Mutating a nanobody against a DUF4258 domain-containing protein

The target, a DUF4258 domain-containing protein: MTSDKILEQVREAAAKRLLFLPHTIGQMSRGDRMMTTTEIETVVMTGELIESYPEDVRGQSCLILGFGENSRPIHVVCAPKDEYLAIITAYLPDPSKWSSNFRRRR

The starting nanobody, numbered sequentially along its chain: EVQLVESGGGVVQPGGSLRLSCAASGFTISNNPMYWYRQAAGIERELIASIFLGDLTYYVDSVKGRFTISRDNSENTMYLQMNSLRAEDTGLYYCAKYSQSLNDVVIDRLNDAYWGQGTLVTVSS

A model of the two together, with the target as the first chain:
């Protein structure tokens, strides 16, 4: 699947419904993060596809970079389904593991 | 209480333009995700444009390059500028805001949004 296609599927699915997995909610609520559903919604609807995982055994998924409150960088891993977007995980990218613009792995 | 009032609909020829307004009350539209949906006869409401944190925008392919979403935070009003209108753009246009009572496990946009009554756009020759 091309990067353009999975991002379109993400946007179509997110427009219907978002499903936040329990792990994701735990990650968003960490005291050093405190990410909001508004930030995640912003990232998946307007962010940049930076990796895709078309052969994921759970179904196709991808990594999207966007920016939340105070322009902080946010990575979201999500999987588009027919009737919802599954939000698999979300985190603030570690600059020791990612390039300075958070688009490429070091 | 949250209220949304759409206006600016009307009858226009193909190729024409309209600007829709969505006046909001009961909350501040700045930094809140806001949405435009349309509903043509016989089909369900479809998302067409939205505006997010930092005034980042999203458009579906059928309206990209023709429609522009914006907002005026001082007037607490969102707009949809519609250019190069086509017959298939005919429908009832709604603005929407997500309900703040959303469950963190599931967010259902159609059932968890505040809606206005809509404004009718008719594109006919």
């Amino acid at each position: 699947m091309t990067s353009d296609k999975i991002l379109e599927q993400v946007r179509e699915a997110a427009a219907k419904r978002l499903l936040f997995l329990p792990h994701t909610i735990g990650q968003m609520s960490r005291g050093d993060r405190m990410m909001t559903t508004t930030e995640i919604e912003t990232v998946v609807m307007t962010g940049e596809l930076i990796e895709s995982y078309p052969e994921d055994v759970r179904g196709q998924s991808c990594l999207i970079l966007g920016f939340g409150e105070n322009s902080r960088p946010i990575h979201v891993v999500c999987a588009p389904k027919d009737e919802y977007l599954a939000i698999i995980t979300a985190y603030l990218p570690d600059p020791s593991k990612w390039s300075s613009n958070f688009r490429r792995r070091r | 209480e949250v209220q949304l009032v759409e206006s600016g609909g009307g009858v226009v020829q193909p190729g024409g333009s309209l600007r829709l307004s969505c006046a909001a009350s009961g909350f501040t539209i700045s930094n809140n995700p806001m949405y435009w949906y349309r509903q043509a006869a016989g089909i369900e409401r479809e998302l067409i444009a939205s505006i997010f944190l930092g005034d980042l925008t999203y458009y579906v392919d059928s309206v990209k390059g023709r429609f522009t979403i914006s907002r005026d935070n001082s007037e607490n009003t969102m707009y949809l500028q519609m250019n190069s209108l086509r017959a298939e753009d005919t429908g009832l246009y709604y603005c929407a805001k997500y309900s703040q009572s959303l469950n963190d496990v599931v967010i259902d946009r159609l059932n968890d949004a505040y809606w206005g009554q809509g404004t009718l756009v008719t594109v006919s020759s």

Every structure and every change in binding described here is computed, not measured.

Step 1. Is the F52Y variant predicted to hold the target more tightly? Result: Seemingly yes, and it becomes the working design. In the binder's CDR2 loop, Tyr52 rests against target Glu41, Thr42, Met45 and Thr46, just as phenylalanine does. Its hydroxyl may suit this partly polar helix, but the contacts leave the gain unexplained, and a few elsewhere even disappear.

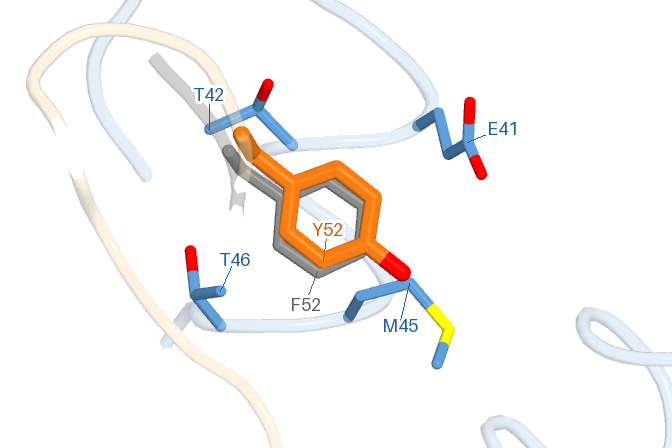
F52Y, with the old side chain in gray, the new in orange, and target Glu41, Thr42, Met45 and Thr46 in blue. In every panel, a dashed line is a polar contact in that particular model; some don't hold up in repeat predictions, and the text doesn't count them.

Step 2. Is the binder improved by L56F? Result: It appears not; predicted binding worsens sharply. CDR2's Leu56 leans on target Thr46, whereas the phenylalanine variant cannot be placed reliably on the target. A rigid ring may fit poorly here.

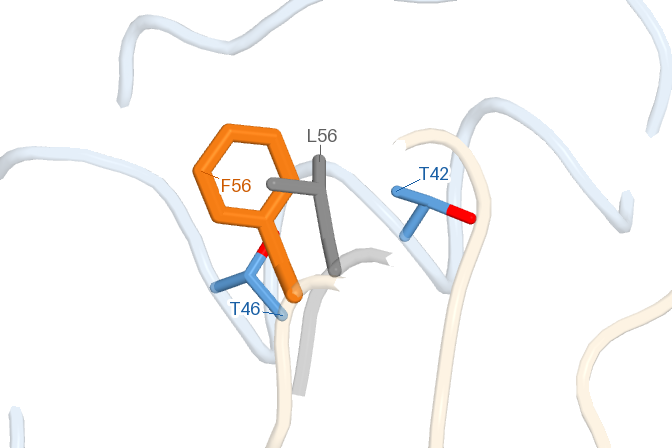
L56F beside target Thr42 and Thr46.

Step 3. Is D104Y predicted to beat the working design? Result: No, they are roughly equal. Asp104, in the binder's CDR3 loop, only grazes target Phe20 and Ile25. Tyrosine does no more despite its larger surface, so aspartate stays.

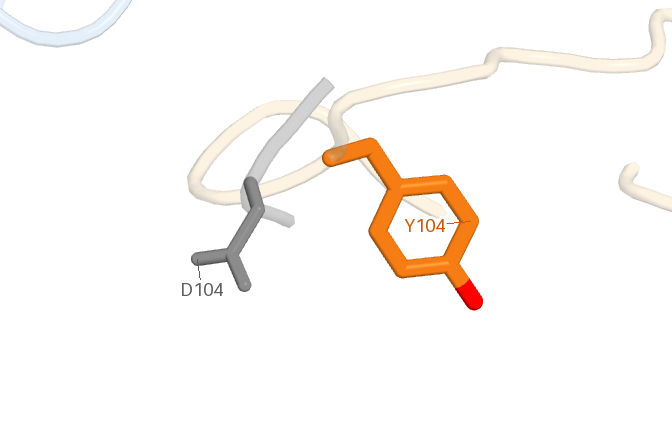
D104Y, with the old binder laid onto the new pose and no target residue near enough to draw.

Step 4. Does P33Q tighten the modelled grip? Result: Seemingly not; it loosens greatly. Pro33 in CDR1 sits against target Thr38, and with glutamine no dependable complex emerges. The site may need proline's compact shape or its restraint on the backbone.

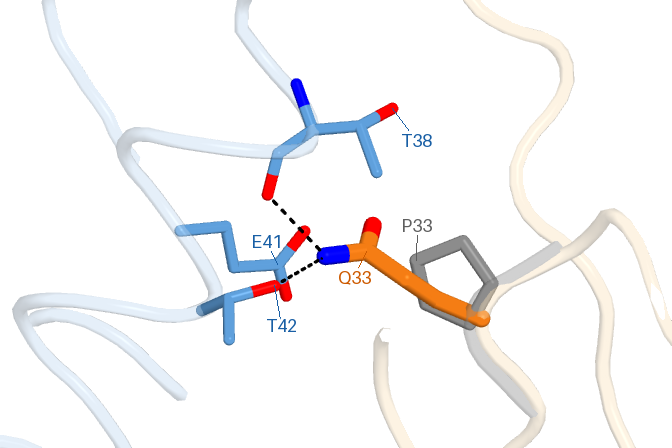
P33Q near target Thr38, Glu41 and Thr42.

Step 5. Does N103R improve the binder? Result: It appears not; predicted binding hardly moves, and Asn103 stays. Neither side chain at this CDR3 position keeps steady contact with the target. Binder Arg109 regains a backbone hydrogen bond to target Lys16, without evident benefit.

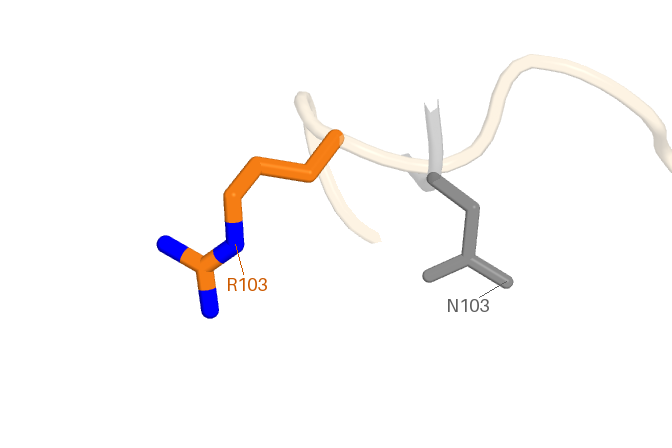
N103R, with no target residue close enough to show.

Step 6. Is L53H expected to outdo the working design? Result: No, it is about level. CDR2's Leu53 touches target Thr38, Glu39 and Thr42. Histidine keeps Thr42, reaches target Gly68 and Glu69, and hydrogen-bonds to the backbone of Phe67, while binder Tyr52 gains a hydrogen bond to target Glu41. The gains may simply offset the losses, and leucine is retained.

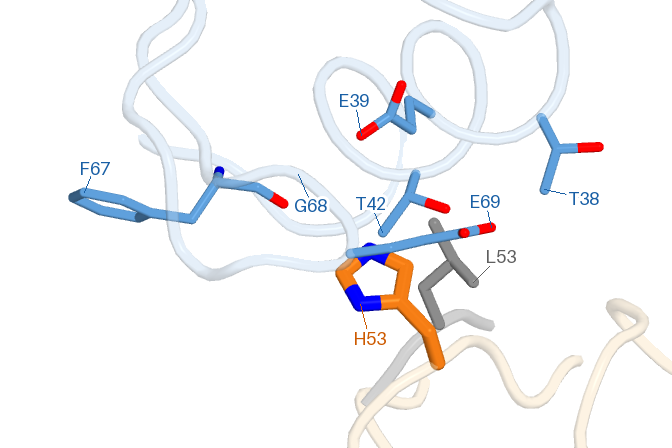
L53H among target Thr38, Glu39, Thr42, Phe67, Gly68 and Glu69.

Step 7. Does the Y52K variant hold on more tightly? Result: Seemingly not; its predicted grip is far weaker. Binder Tyr52 covers target Glu41, Thr42, Met45 and Thr46, but lysine leaves the binding arrangement uncertain. Although lysine could in principle pair with Glu41, a broad aromatic face probably matters more.

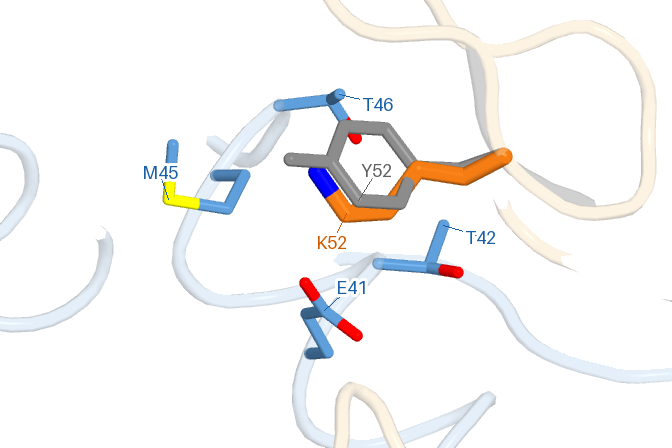
Y52K laid onto the earlier design's pose, with target Glu41, Thr42, Met45 and Thr46.

Step 8. Is the binder better with P33T? Result: It appears not; computed binding falls steeply. Where binder Pro33 meets target Thr38, threonine gives no trustworthy fit. Both a small and a longer polar replacement now fare badly, suggesting that proline's ring itself matters.

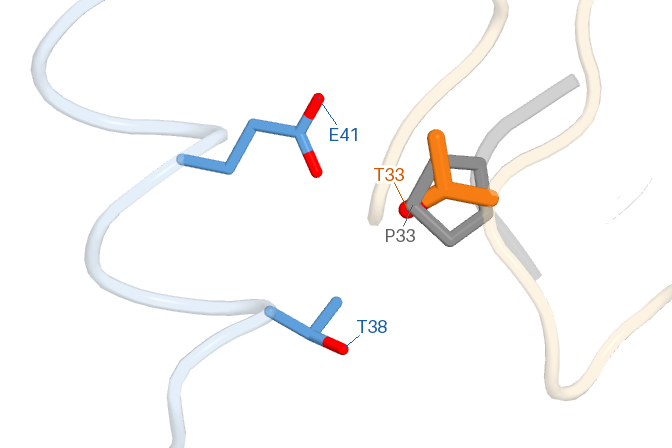
P33T next to target Thr38 and Glu41.

Step 9. Is L56R a predicted improvement on the working design? Result: Yes, and it is carried forward. Binder Arg56 keeps leucine's contact with target Thr46 and extends to Phe67, while binder Leu53 regains target Gly68. Arginine's long, flexible chain and its liking for aromatic rings may account for the gain.

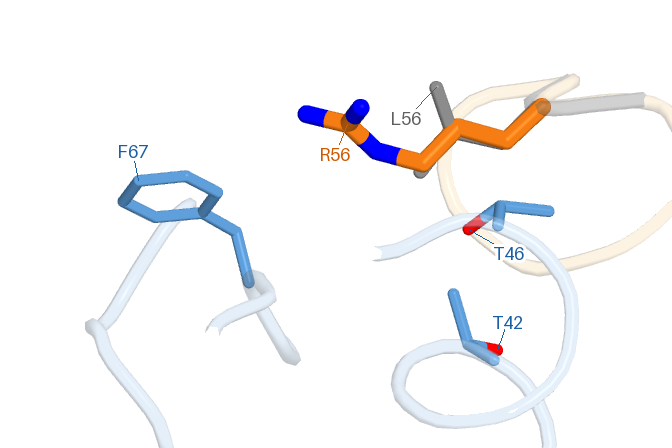
L56R with target Thr42, Thr46 and Phe67.

Step 10. Does V105G strengthen the modelled hold? Result: Seemingly yes, so it joins the working design. Valine and glycine at this CDR3 position both hydrogen-bond, backbone to backbone, with target Phe20. With glycine, binder Leu102 also meets Phe20, and the backbone of binder Gln100 bonds to target Thr37. Extra flexibility may let the loop settle closer.

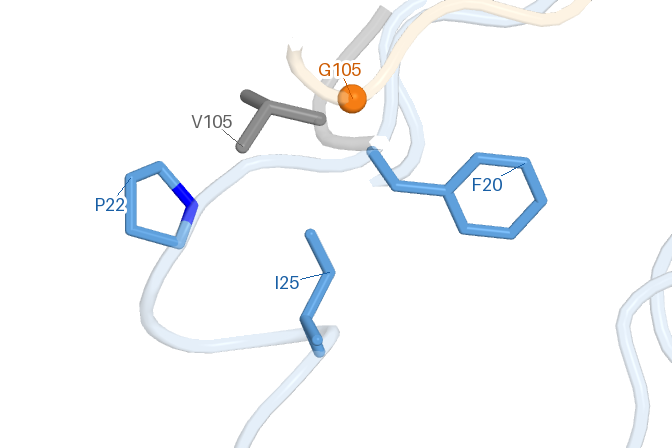
V105G near target Phe20, Pro22 and Ile25.

Step 11. Is the binder improved by R56F? Result: It appears not; predicted binding worsens. Binder Phe56 still touches target Thr46 but loses arginine's contact with target Phe67, supporting the idea that reach matters here.

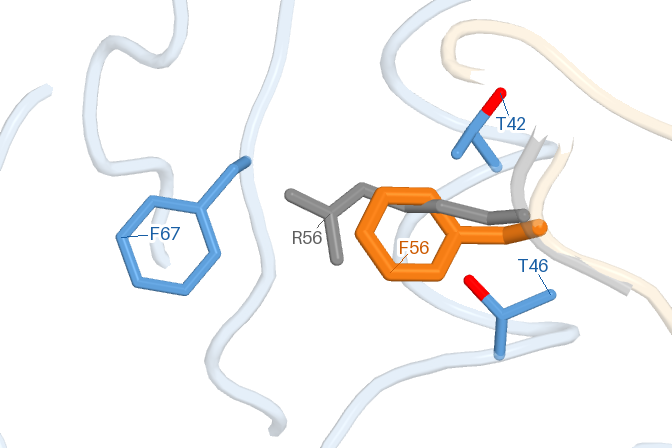
R56F alongside target Thr42, Thr46 and Phe67.

Step 12. Is Y58D predicted to surpass the working design? Result: No, it is a large setback. CDR2's Tyr58 lies against target Arg11 and Met45, while the aspartate variant has no convincing placement. A short, charged side chain probably cannot replace the ring's packing, even with an arginine nearby.

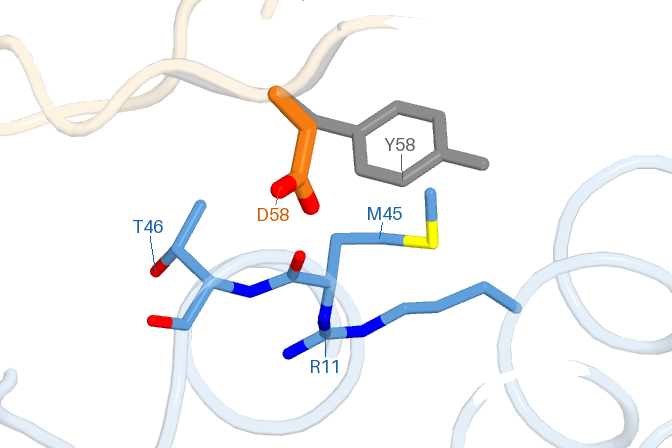
Y58D laid onto the earlier design's pose, with target Arg11, Met45 and Thr46.

Step 13. Does the R109W variant grip more firmly? Result: Seemingly not; its predicted grip stays similar. CDR3's Arg109 touches target Ala15, bonds to the Lys16 backbone and forms a salt bridge with Glu41. Tryptophan gives up that bond and bridge but still touches those residues, adding target Leu18 and a hydrogen bond to the Ala14 backbone. The trade looks even, and arginine stays.

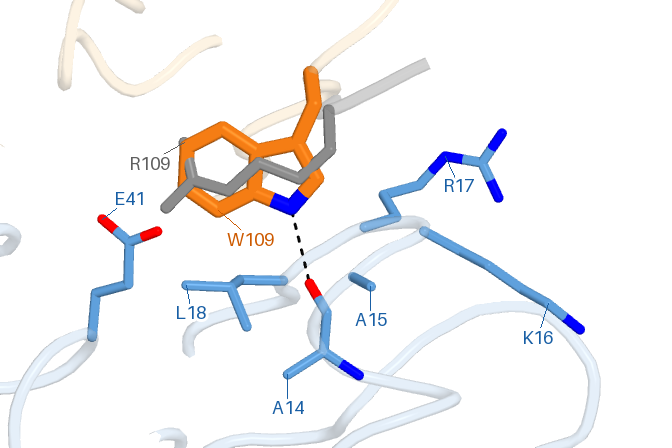
R109W among target Ala14, Ala15, Lys16, Arg17, Leu18 and Glu41.

Step 14. Does G105S make a better binder? Result: It appears not; modelled binding is much worse. Binder Gly105 pairs with the backbone of target Phe20, but serine leaves the complex poorly defined. The loop may prefer glycine's freedom, though size alone is no explanation, since the larger valine keeps that pairing.

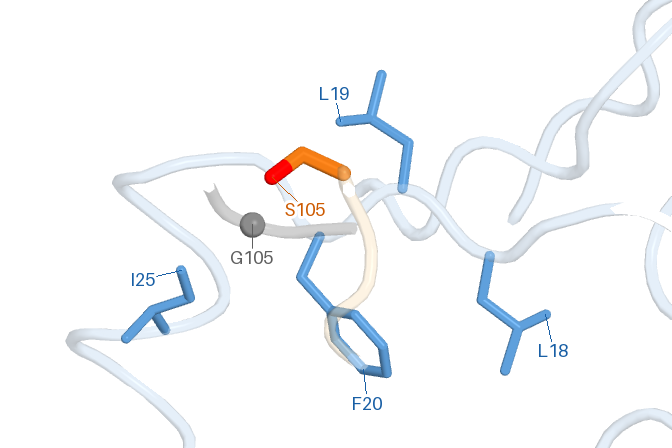
G105S laid onto the earlier design's pose, with target Leu18, Leu19, Phe20 and Ile25.

Step 15. Is D104V expected to improve on the working design? Result: No, it is roughly equal and is set aside. Binder Asp104 now just brushes target Leu19, and valine makes no lasting contact. Elsewhere, binder Arg109 gains a hydrogen bond, binder Leu53 and Gln100 lose backbone bonds to the target, and binder Asp108 loses some packing, with little net effect.

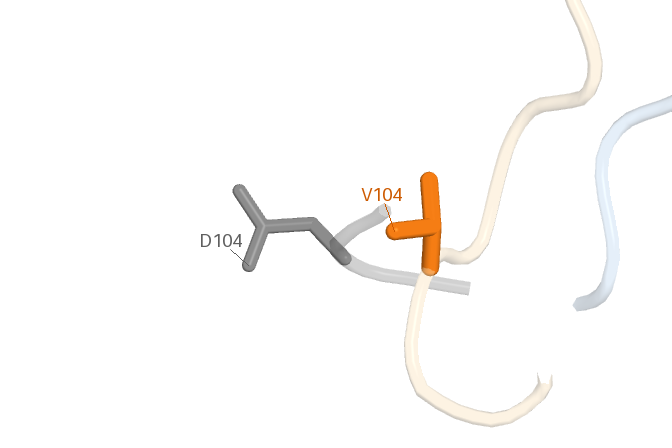
D104V, with the old binder laid onto the new pose and no target residue within drawing range.

Step 16. Does Q100S tighten the hold? Result: Seemingly not; the computed grip is similar, so Gln100 remains. This CDR3 residue hydrogen-bonds to target Thr37 through its backbone, which serine does too.

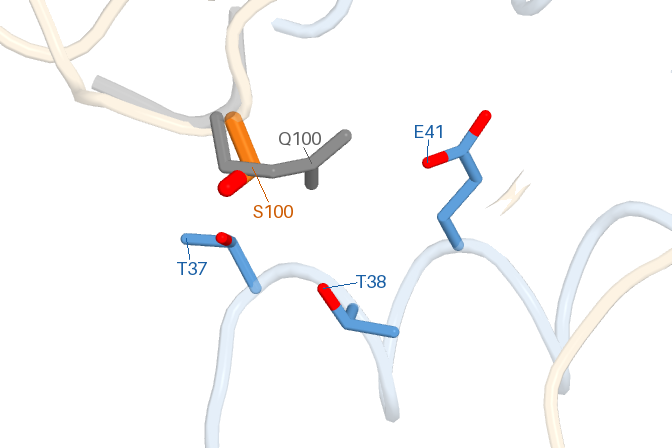
Q100S beside target Thr37, Thr38 and Glu41.

Step 17. Is the binder improved by I107L? Result: It appears so; predicted binding improves greatly, and the mutation is kept. In CDR3, both isomers bond to the backbone of target Leu18 and nestle against Leu18, Phe20 and Thr37. Binder Asp108 actually loses its packing and salt bridge with target Arg17, so the contacts do not explain the gain. Leucine's branching may simply fit this largely hydrophobic patch better.

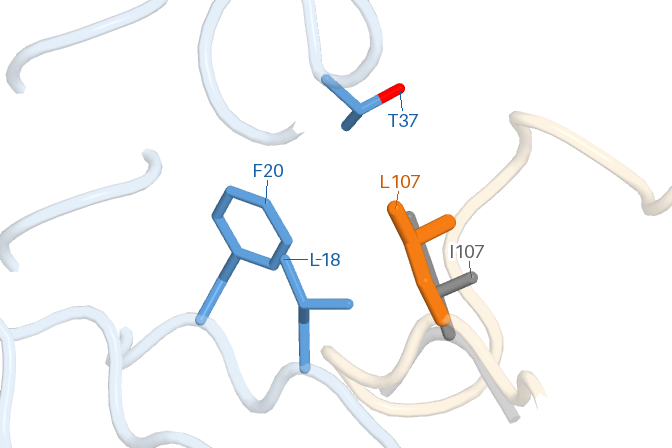
I107L against target Leu18, Phe20 and Thr37.

Step 18. Is L110K predicted to beat the working design? Result: No, they are about even, and leucine stays. CDR3's Leu110 touches target Lys16 and shares a backbone hydrogen bond with it. Lysine keeps the touch but drops the bond, at no evident cost.

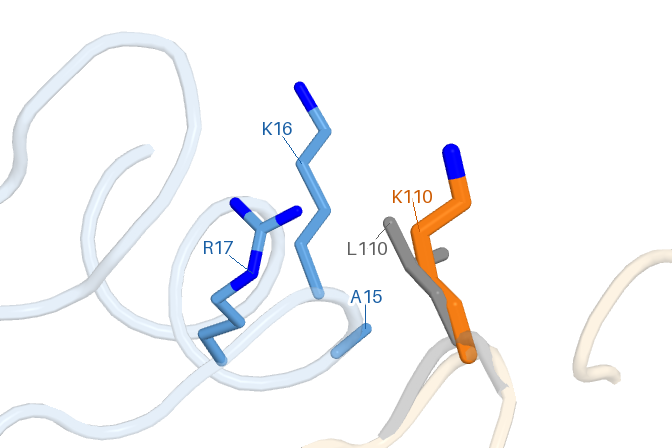
L110K near target Ala15, Lys16 and Arg17.

The best design overall is F52Y+L56R+V105G+I107L, with a confidently modelled interface and far better predicted binding than the start.

Its sequence: EVQLVESGGGVVQPGGSLRLSCAASGFTISNNPMYWYRQAAGIERELIASIYLGDRTYYVDSVKGRFTISRDNSENTMYLQMNSLRAEDTGLYYCAKYSQSLNDGVLDRLNDAYWGQGTLVTVSS

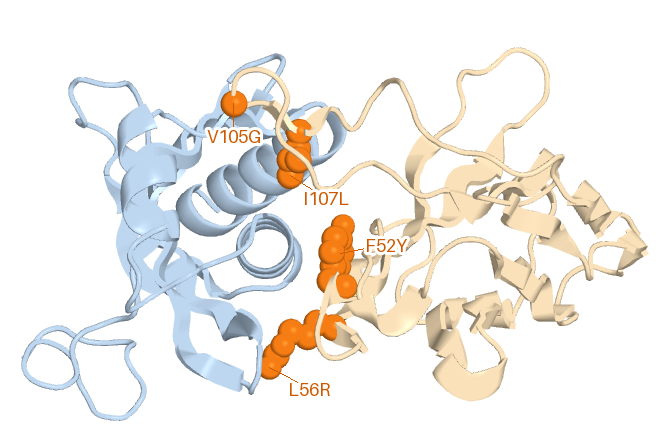
The final complex, with the target in pale blue, the binder in pale orange and the side chains that differ from the start as orange spheres.

So what does this target want? Along its helical face, the predictions favor proline at binder position 33, tyrosines at 52 and 58, and a long, flexible arginine at 56 that reaches target Phe67. Along the strand carrying target Leu18 and Phe20, they favor backbone pairing with CDR3, with glycine at 105 and leucine at 107.

Binder positions 53, 100, 109 and 110 touch the target but tolerate the replacements tried, while the mutations at 103 and 104 offer no gain. The predictions argue against trading the rings at 52 and 58 for charged side chains, replacing Pro33, or placing phenylalanine at 56 or serine at 105.